# An antibody Fv against the C-terminal domain of DnaA

The target is a bacterial protein containing a chromosomal replication initiator DnaA C-terminal domain: MPDIFHAVDSVFGNDPTLARVLKIYLCRQHTVEKLKVIGTNFGISASAVSHACKRVTDRIRINSKLRKKIEKINKKLNRSRSKT

The starting Fv is: VH: QVQLLESGGKLVKPGGSLRLSCAASGFTFGDPLEIWIRQAPGKGLEWISYITGGTDFTIYADSLMGRFTISRDNAKNSLYLQMNSLRTEDTAVYYCARFGSVSNDPYGDYFAITHWGQGTLVTVSS VL: DIVMTQSPLSLPVTPGEPASISCRSSQSLLNEFGDISLEWYLQKPGQSPQLLIYLASKRFSGVPDRFSGSGSGTDFTLKISRVEAEDAGVYYCMQTNDAPFTFGGGTKVEIK

Modelled complex:
Amino acid sequence: MPDIFHAVDSVFGNDPTLARVLKIYLCRQHTVEKLKVIGTNFGISASAVSHACKRVTDRIRINSKLRKKIEKINKKLNRSRSKT
Amino acid sequence: QVQLLESGGKLVKPGGSLRLSCAASGFTFGDPLEIWIRQAPGKGLEWISYITGGTDFTIYADSLMGRFTISRDNAKNSLYLQMNSLRTEDTAVYYCARFGSVSNDPYGDYFAITHWGQGTLVTVSS
Amino acid sequence: DIVMTQSPLSLPVTPGEPASISCRSSQSLLNEFGDISLEWYLQKPGQSPQLLIYLASKRFSGVPDRFSGSGSGTDFTLKISRVEAEDAGVYYCMQTNDAPFTFGGGTKVEIK
Repeated sequence: MPDIFHAVDSVFGNDPTLARVLKIYLCRQHTVEKLKVIGTNFGISASAVSHACKRVTDRIRINSKLRKKIEKINKKLNRSRSKT
Repeated sequence: QVQLLESGGKLVKPGGSLRLSCAASGFTFGDPLEIWIRQAPGKGLEWISYITGGTDFTIYADSLMGRFTISRDNAKNSLYLQMNSLRTEDTAVYYCARFGSVSNDPYGDYFAITHWGQGTLVTVSS
Repeated sequence: DIVMTQSPLSLPVTPGEPASISCRSSQSLLNEFGDISLEWYLQKPGQSPQLLIYLASKRFSGVPDRFSGSGSGTDFTLKISRVEAEDAGVYYCMQTNDAPFTFGGGTKVEIK
């Protein structure tokens, strides 16, 4: 998870509220961890993790700027995690 | 109860250095970030810096131009501001602040400065 | 940096009368999620600031309903429907949409 958090902050560190919800979402996308485990990193419930992921999924459908920035992060994470 | 207590403010000569401390009780720092804010005598509020939990990502106001460094010690639950090359215009009350979840948000989606310390006075004078 | 401009600088108010404070941002405070990261804080004489409004229009816990926030985009307003003596102090708007975070210059509300 730390590599995910650093990658998000490199793009969204100026908007820490947005960065937080994207960290939750990308942990769901790039790890095998259960929602409850992801939630412990943020002091939130599994249902709050699911809510955060739904917020991001719904928003990237209609906001191309956000979607493109997330794809940039995905490319960084896919390269870094594929080496392991 | 949540409390923030700043310390370390004193009289310092121009060009000097000073480290401010902020101790937290009733909560743990790092969710999602902590802030330093200052207020010169008779003036408005000025944001200085924040540091994020977990990643220690930092951002500073442009006016500081690298003279200040924010840090956190998780073991002591303490926030610091290292101030170097102090100038008379740095004279202010310095506040430690919690940028935390608002209490009526059931999912923890929204944040604001929910708690402020009492402030510590830094005077920069020859 | 996003510049926050408040008006008026000083606002003398008769007790029981309404008050209105303006805050304008140099760019839209609407983030990629459609949220508006604009807050209002009150600093009473001799005290640290306290949160009144978040998300431009949501009252923080314990804040009386005579306080209301409104606006979108770049223009924001804080209203006090009936000013009380305890409302005296300096009101600040703050954007937390994009760091560096910035405050407005403040509006001093005085009870006449």

Residues are numbered sequentially along each chain. Every binding verdict here comes from evaluating a predicted structure, so neither structures nor outcomes are measured.

The site is largely helical. On the target, Asp9 through Pro16 meet mainly CDR-H2, Arg20 meets CDR-H1 and CDR-H3, and a surface including Leu18, Arg55 and Leu66 faces CDR-L1. Each trial is compared with the baseline, the best design so far.

## CDR-H2 and the surrounding loops

Trial 1 makes heavy-chain p.Ile59Asn + light-chain p.Phe33Asp. The isoleucine rests against target Asn14, and the phenylalanine sits among target Leu18, Val21, Arg55, Val56, Arg59 and Leu66. The variant is predicted to bind much more weakly. It has no reliable placement on the target. Burying a carboxylate among nonpolar groups is probably costly, though either change could contribute.

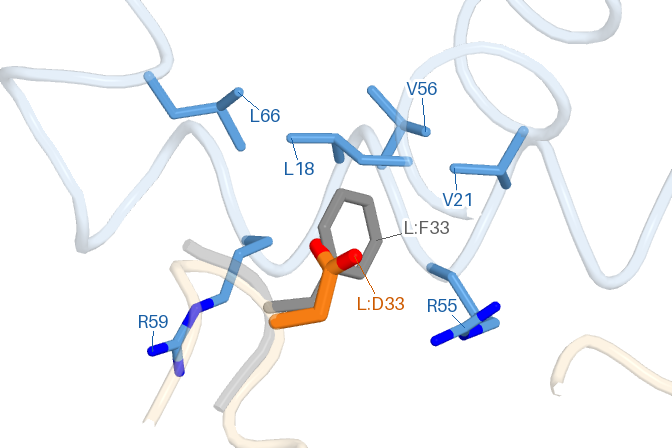
Light-chain p.Phe33Asp, overlaid on the earlier pose near target Leu18, Val21 and Arg55, with the old side chain gray, the new one orange and target residues blue. Each close-up shows one of several predicted models, with close polar atoms joined by dashes; the text counts only contacts that most of the models share.

Trial 2 combines heavy-chain p.Tyr50Trp + light-chain p.Asp35Asn. The tyrosine hydrogen-bonds to the target's Gly13 backbone and contacts its Pro16, while the aspartate forms a salt bridge with target Arg55. The pair is computed to be strongly unfavorable, and the binding geometry becomes uncertain. Tryptophan lacks the hydroxyl and asparagine the charge, so either loss could matter.

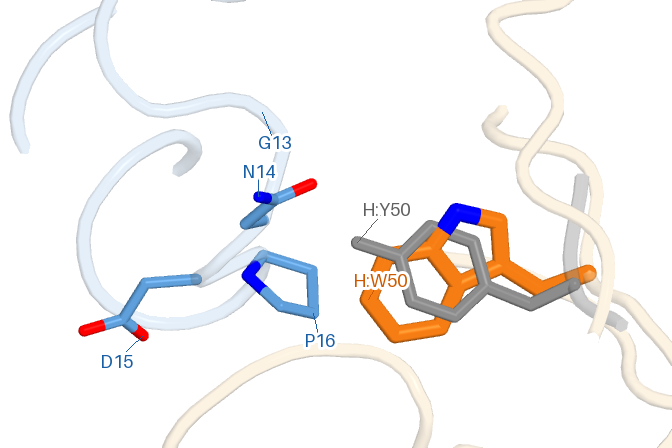
Heavy-chain p.Tyr50Trp beside target Gly13 through Pro16.

In trial 3, heavy-chain p.Thr52Arg replaces a threonine that only brushes target Asp9. Predicted binding is much weaker. The arginine makes a salt bridge with that aspartate and engages target Pro16, but it also approaches the positive target Lys23, and light-chain Glu32 loses contact with target Leu18. Repulsion and extra bulk may outweigh the new bonds.

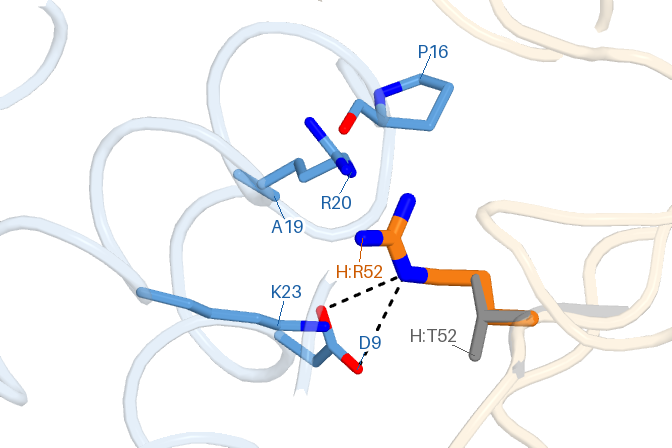
Heavy-chain p.Thr52Arg near target Asp9, Pro16 and Lys23.

Trial 4 introduces heavy-chain p.Pro32Glu + light-chain p.Asp98Asn, at residues that graze target Arg20 and Asn14, respectively. Together they are computed to be unfavorable. The glutamate finds no lasting partner, the asparagine stays marginal, and heavy-chain Asp31 loses its salt bridge to target Arg20. The proline may have been holding CDR-H1 in shape.

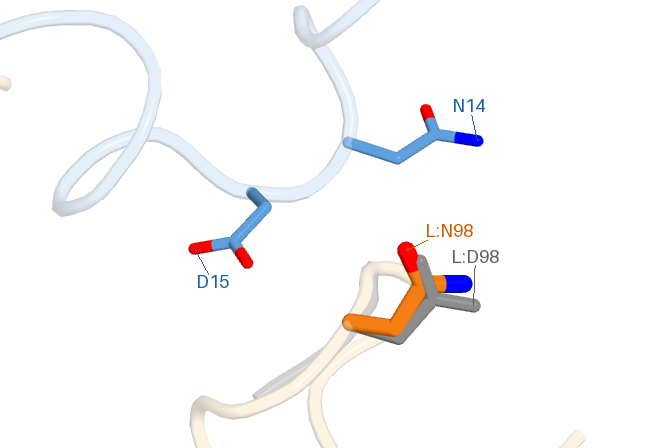
Light-chain p.Asp98Asn beside target Asn14 and Asp15.

Trial 5 pairs heavy-chain p.Phe57Gln + light-chain p.Phe33His. The first ring lies against target Asp9 and Gly13, and the second occupies the target's Leu18 pocket. This design is predicted to bind far more weakly, and no dependable pose emerges. Both replacements are more polar, so lost hydrophobic burial is plausible at either position.

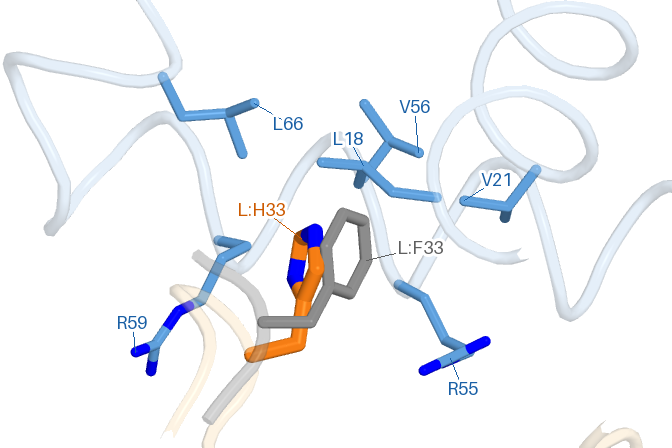
Light-chain p.Phe33His, overlaid on the earlier pose near target Leu18, Val21 and Leu66.

## CDR-H1 and the light-chain loops

Trial 6, heavy-chain p.Leu33Ile, alters a residue that leans on target Pro16. The change is computed to be unfavorable. Isoleucine keeps the same partner, so the contacts do not explain the result, although branching nearer the backbone might fit the loop less well.

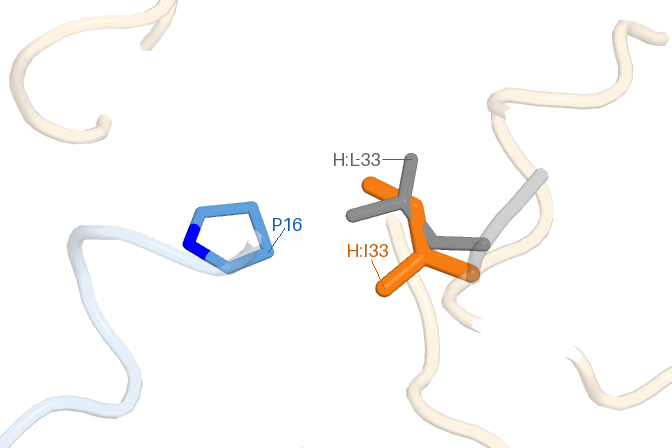
Heavy-chain p.Leu33Ile next to target Pro16.

In trial 7, heavy-chain p.Phe29Tyr adds a hydroxyl to a ring with no consistent target contact. The variant is predicted to bind more tightly and becomes the baseline. The tyrosine only skims target Thr40, but heavy-chain Asp31 trades its salt bridge with target Arg20 for one with Lys23. That aspartate also gains a backbone hydrogen bond to target Arg20 and contact with target Phe5. The benefit is probably indirect, through a reseating of CDR-H1.

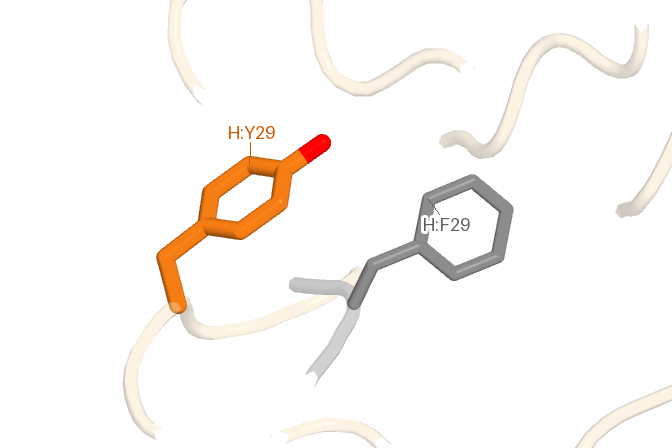
Heavy-chain p.Phe29Tyr, with the old binder overlaid on the new pose and no target residue near enough to draw.

Trial 8 makes light-chain p.Glu32Leu + p.Asn97Leu. The glutamate forms a salt bridge with target Lys69 and backbone hydrogen bonds to target Arg59 and Asn63, while the asparagine lightly touches target Asn14 and Asp15. The combination is computed to be favorable, and both changes join the baseline.

Light-chain Leu32 keeps the backbone bonds and nestles against target Leu18, Lys65, Leu66 and Lys69, whereas light-chain Leu97 remains peripheral. Heavy-chain Gly30 and Tyr110 gain hydrogen bonds to target Asn41 and Arg55, respectively. Covering leucines and lysine stems may be worth more than an exposed salt bridge, but neither change is tested alone.

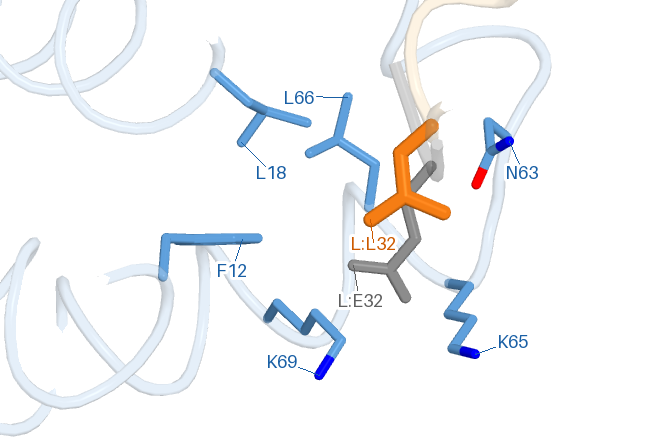
Light-chain p.Glu32Leu among target Leu18, Lys65, Leu66 and Lys69.

## CDR-H3 and the target's Asn14 edge

Trial 9, heavy-chain p.Asp109Tyr, replaces an aspartate that hydrogen-bonds to target His51 and forms a salt bridge with target Arg55. The design is predicted to bind more weakly. Tyrosine reaches target Val21 and hydrogen-bonds to target Arg55, but both the charge pairing and the histidine bond are gone. This basic patch seems to prefer a compact acid.

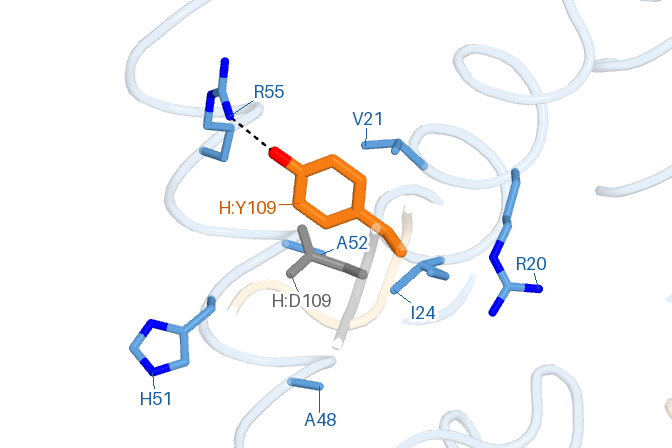
Heavy-chain p.Asp109Tyr near target Val21, His51 and Arg55.

Trial 10 is heavy-chain p.Pro106Ile, where the proline rests against target Ser47. Predicted binding is about the same, so the baseline stands. Isoleucine contacts target His51 instead. Heavy-chain Asp109 gains a hydrogen bond to the target's Ala52 backbone as heavy-chain Asp105 loses one to target Ser45, apparently an even trade.

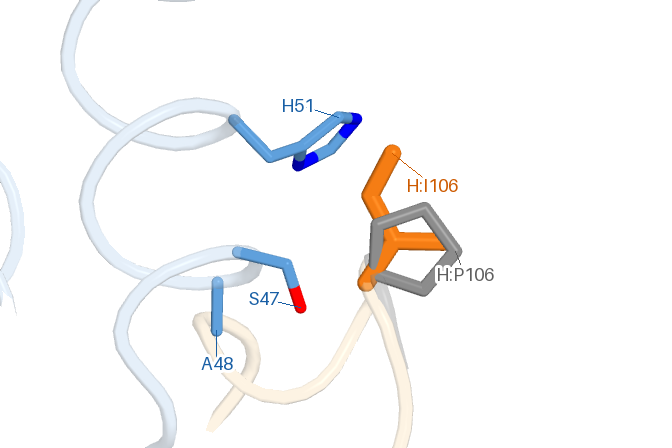
Heavy-chain p.Pro106Ile near target Ser47, Ala48 and His51.

In trial 11, light-chain p.Leu97Phe enlarges a residue at the fringe of target Asn14 and Asp15. The change is computed to be neutral and is not kept. The ring is just as peripheral, so its extra surface presumably finds little to cover.

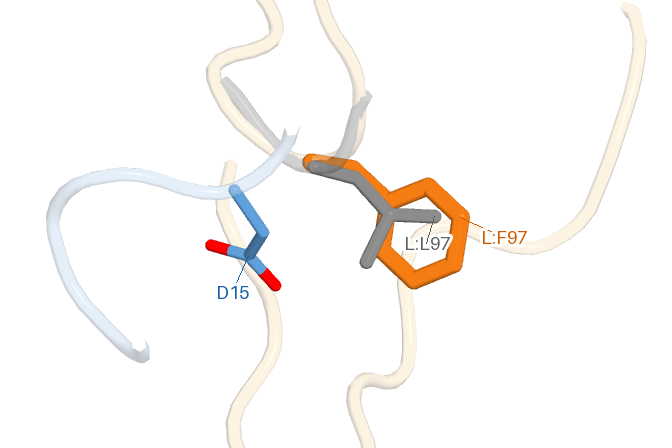
Light-chain p.Leu97Phe beside target Asp15.

Trial 12, heavy-chain p.Ile59Phe, returns to the isoleucine against target Asn14. Predicted binding hardly moves, and the isoleucine stays. The ring meets the same asparagine, which gains a hydrogen bond from light-chain Asp98, while heavy-chain Phe99 loses contact with target Pro16. The position appears to accept either hydrophobic shape.

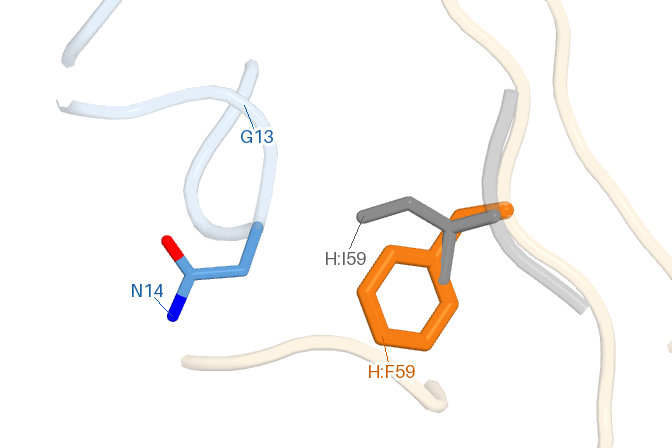
Heavy-chain p.Ile59Phe beside target Gly13 and Asn14.

## The target's Leu18 pocket and Arg20 face

Trial 13 makes light-chain p.Phe33Asp alone. In this baseline the ring contacts target Leu18, Val21, Leu22, Arg55, Val56 and Leu66. The variant is predicted to bind much more weakly. Aspartate gains a salt bridge with target Arg55, but of the nonpolar partners it retains only Leu18. A charge pair at the rim seems a poor substitute for filling the pocket, and this change could by itself account for trial 1.

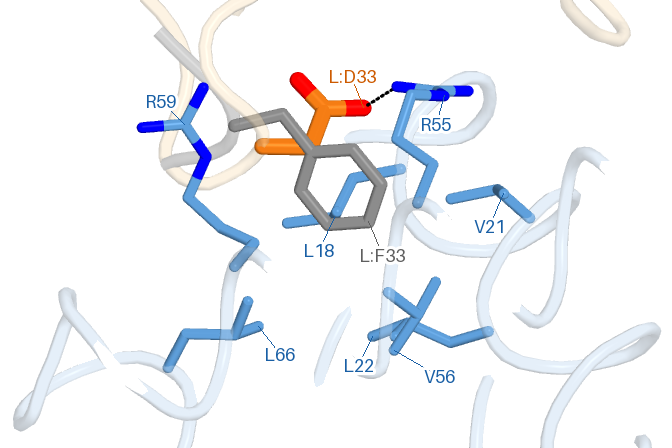
Light-chain p.Phe33Asp among target Leu18, Val21, Leu22, Arg55 and Leu66.

Trial 14 combines heavy-chain p.Ser101Pro + p.Ser103Asp. The first serine grazes target Ile44, and the second has no regular partner. The pair is computed to be unfavorable. Proline merely brushes target Arg20, and the aspartate stays unengaged. Heavy-chain Tyr29 and Gly30 lose their contacts with target Phe42 and Asn41, suggesting that an altered CDR-H3 disturbs the neighboring loop.

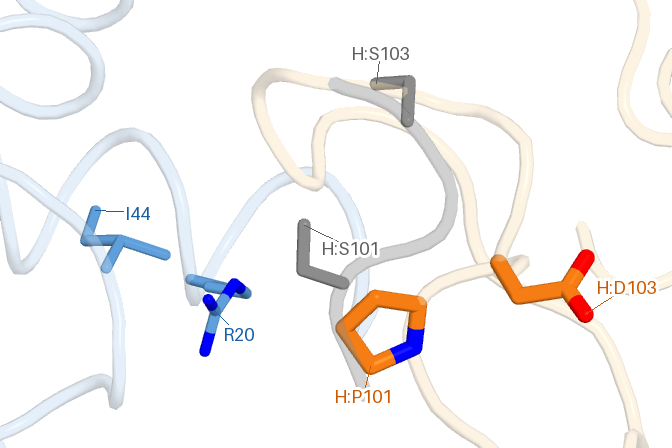
Heavy-chain p.Ser101Pro + p.Ser103Asp near target Arg20 and Ile44.

Trial 15 makes heavy-chain p.Tyr29Leu + p.Phe111Leu. In this baseline the tyrosine lies against target Phe42 and Gly43, and the phenylalanine against target Arg20, Phe42 and Ile44. Weaker binding is predicted. Heavy-chain Leu29 disengages, while heavy-chain Leu111 keeps target Arg20 but otherwise turns to Pro16 and Thr17. Releasing the target's Phe42 loop is a likely cost, although the two changes cannot be separated.

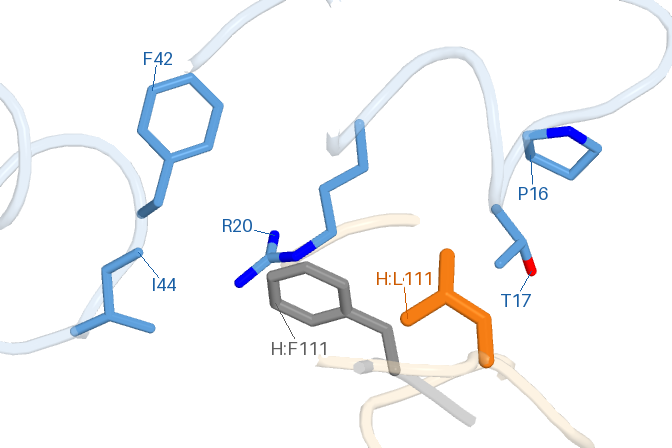
Heavy-chain p.Phe111Leu amid target Pro16, Arg20, Phe42 and Ile44.

Trial 16 introduces heavy-chain p.Leu33Tyr + p.Phe111Tyr. The leucine contacts target Pro16, and the phenylalanine spans target Arg20, Phe42 and Ile44. The result is computed to be strongly unfavorable. The tyrosines hydrogen-bond to target Lys23 and Arg20, respectively, but heavy-chain Tyr111 leaves the nonpolar partners and heavy-chain Asp31 loses its backbone bonds to target Arg20 and Asn41. Added bulk and polarity at either position may unseat this region.

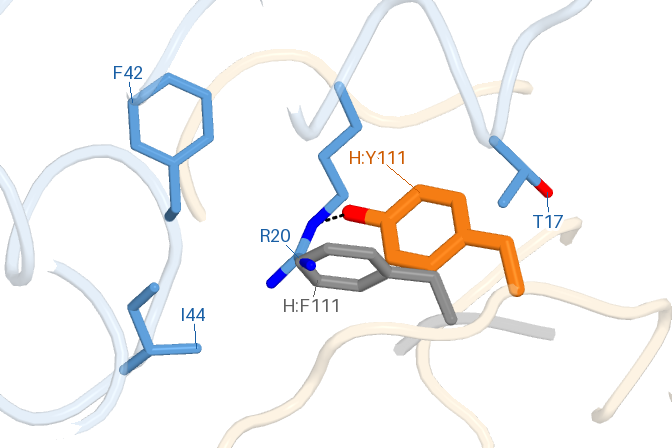
Heavy-chain p.Phe111Tyr near target Arg20, Phe42 and Ile44.

## The whole interface

The best design is the one from trial 8, carrying heavy-chain p.Phe29Tyr + light-chain p.Glu32Leu + light-chain p.Asn97Leu. It is predicted to bind much more tightly than the starting Fv, with a confidently modelled interface.

Its sequence is: VH: QVQLLESGGKLVKPGGSLRLSCAASGFTYGDPLEIWIRQAPGKGLEWISYITGGTDFTIYADSLMGRFTISRDNAKNSLYLQMNSLRTEDTAVYYCARFGSVSNDPYGDYFAITHWGQGTLVTVSS VL: DIVMTQSPLSLPVTPGEPASISCRSSQSLLNLFGDISLEWYLQKPGQSPQLLIYLASKRFSGVPDRFSGSGSGTDFTLKISRVEAEDAGVYYCMQTLDAPFTFGGGTKVEIK

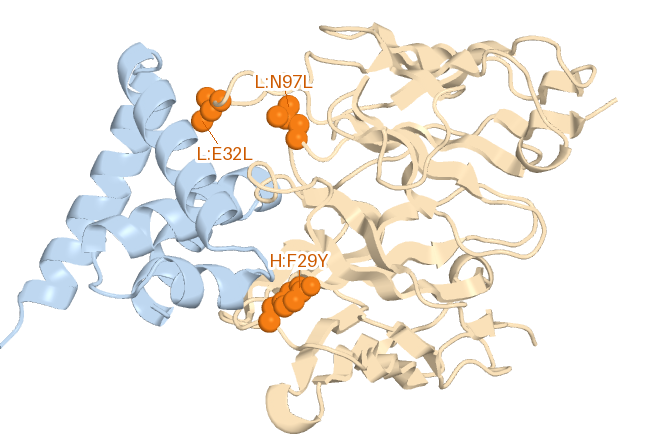
The final complex, with the target pale blue, the binder pale orange and side chains that differ from the start as orange spheres.

The predictions favor an aromatic ring at light-chain 33, filling the pocket formed by target Leu18, Val21, Val56 and Leu66, probably helped by leucine at light-chain 32. At target His51 and Arg55, they favor aspartate at heavy-chain 109 and, less certainly, light-chain 35. Around the target's Phe42 loop, they favor heavy-chain Tyr29 and, on evidence from paired changes, Phe111. Near target Asp9 through Pro16, they favor heavy-chain Leu33 and a small residue at heavy-chain 52, with Tyr50 and Phe57 likely worth keeping.

Heavy-chain 59 and 106 and light-chain 97 tolerate the hydrophobic swaps tried. The predictions argue against charge in the hydrophobic pocket, a long cation near target Lys23, and new polar bonds gained at the expense of nonpolar packing.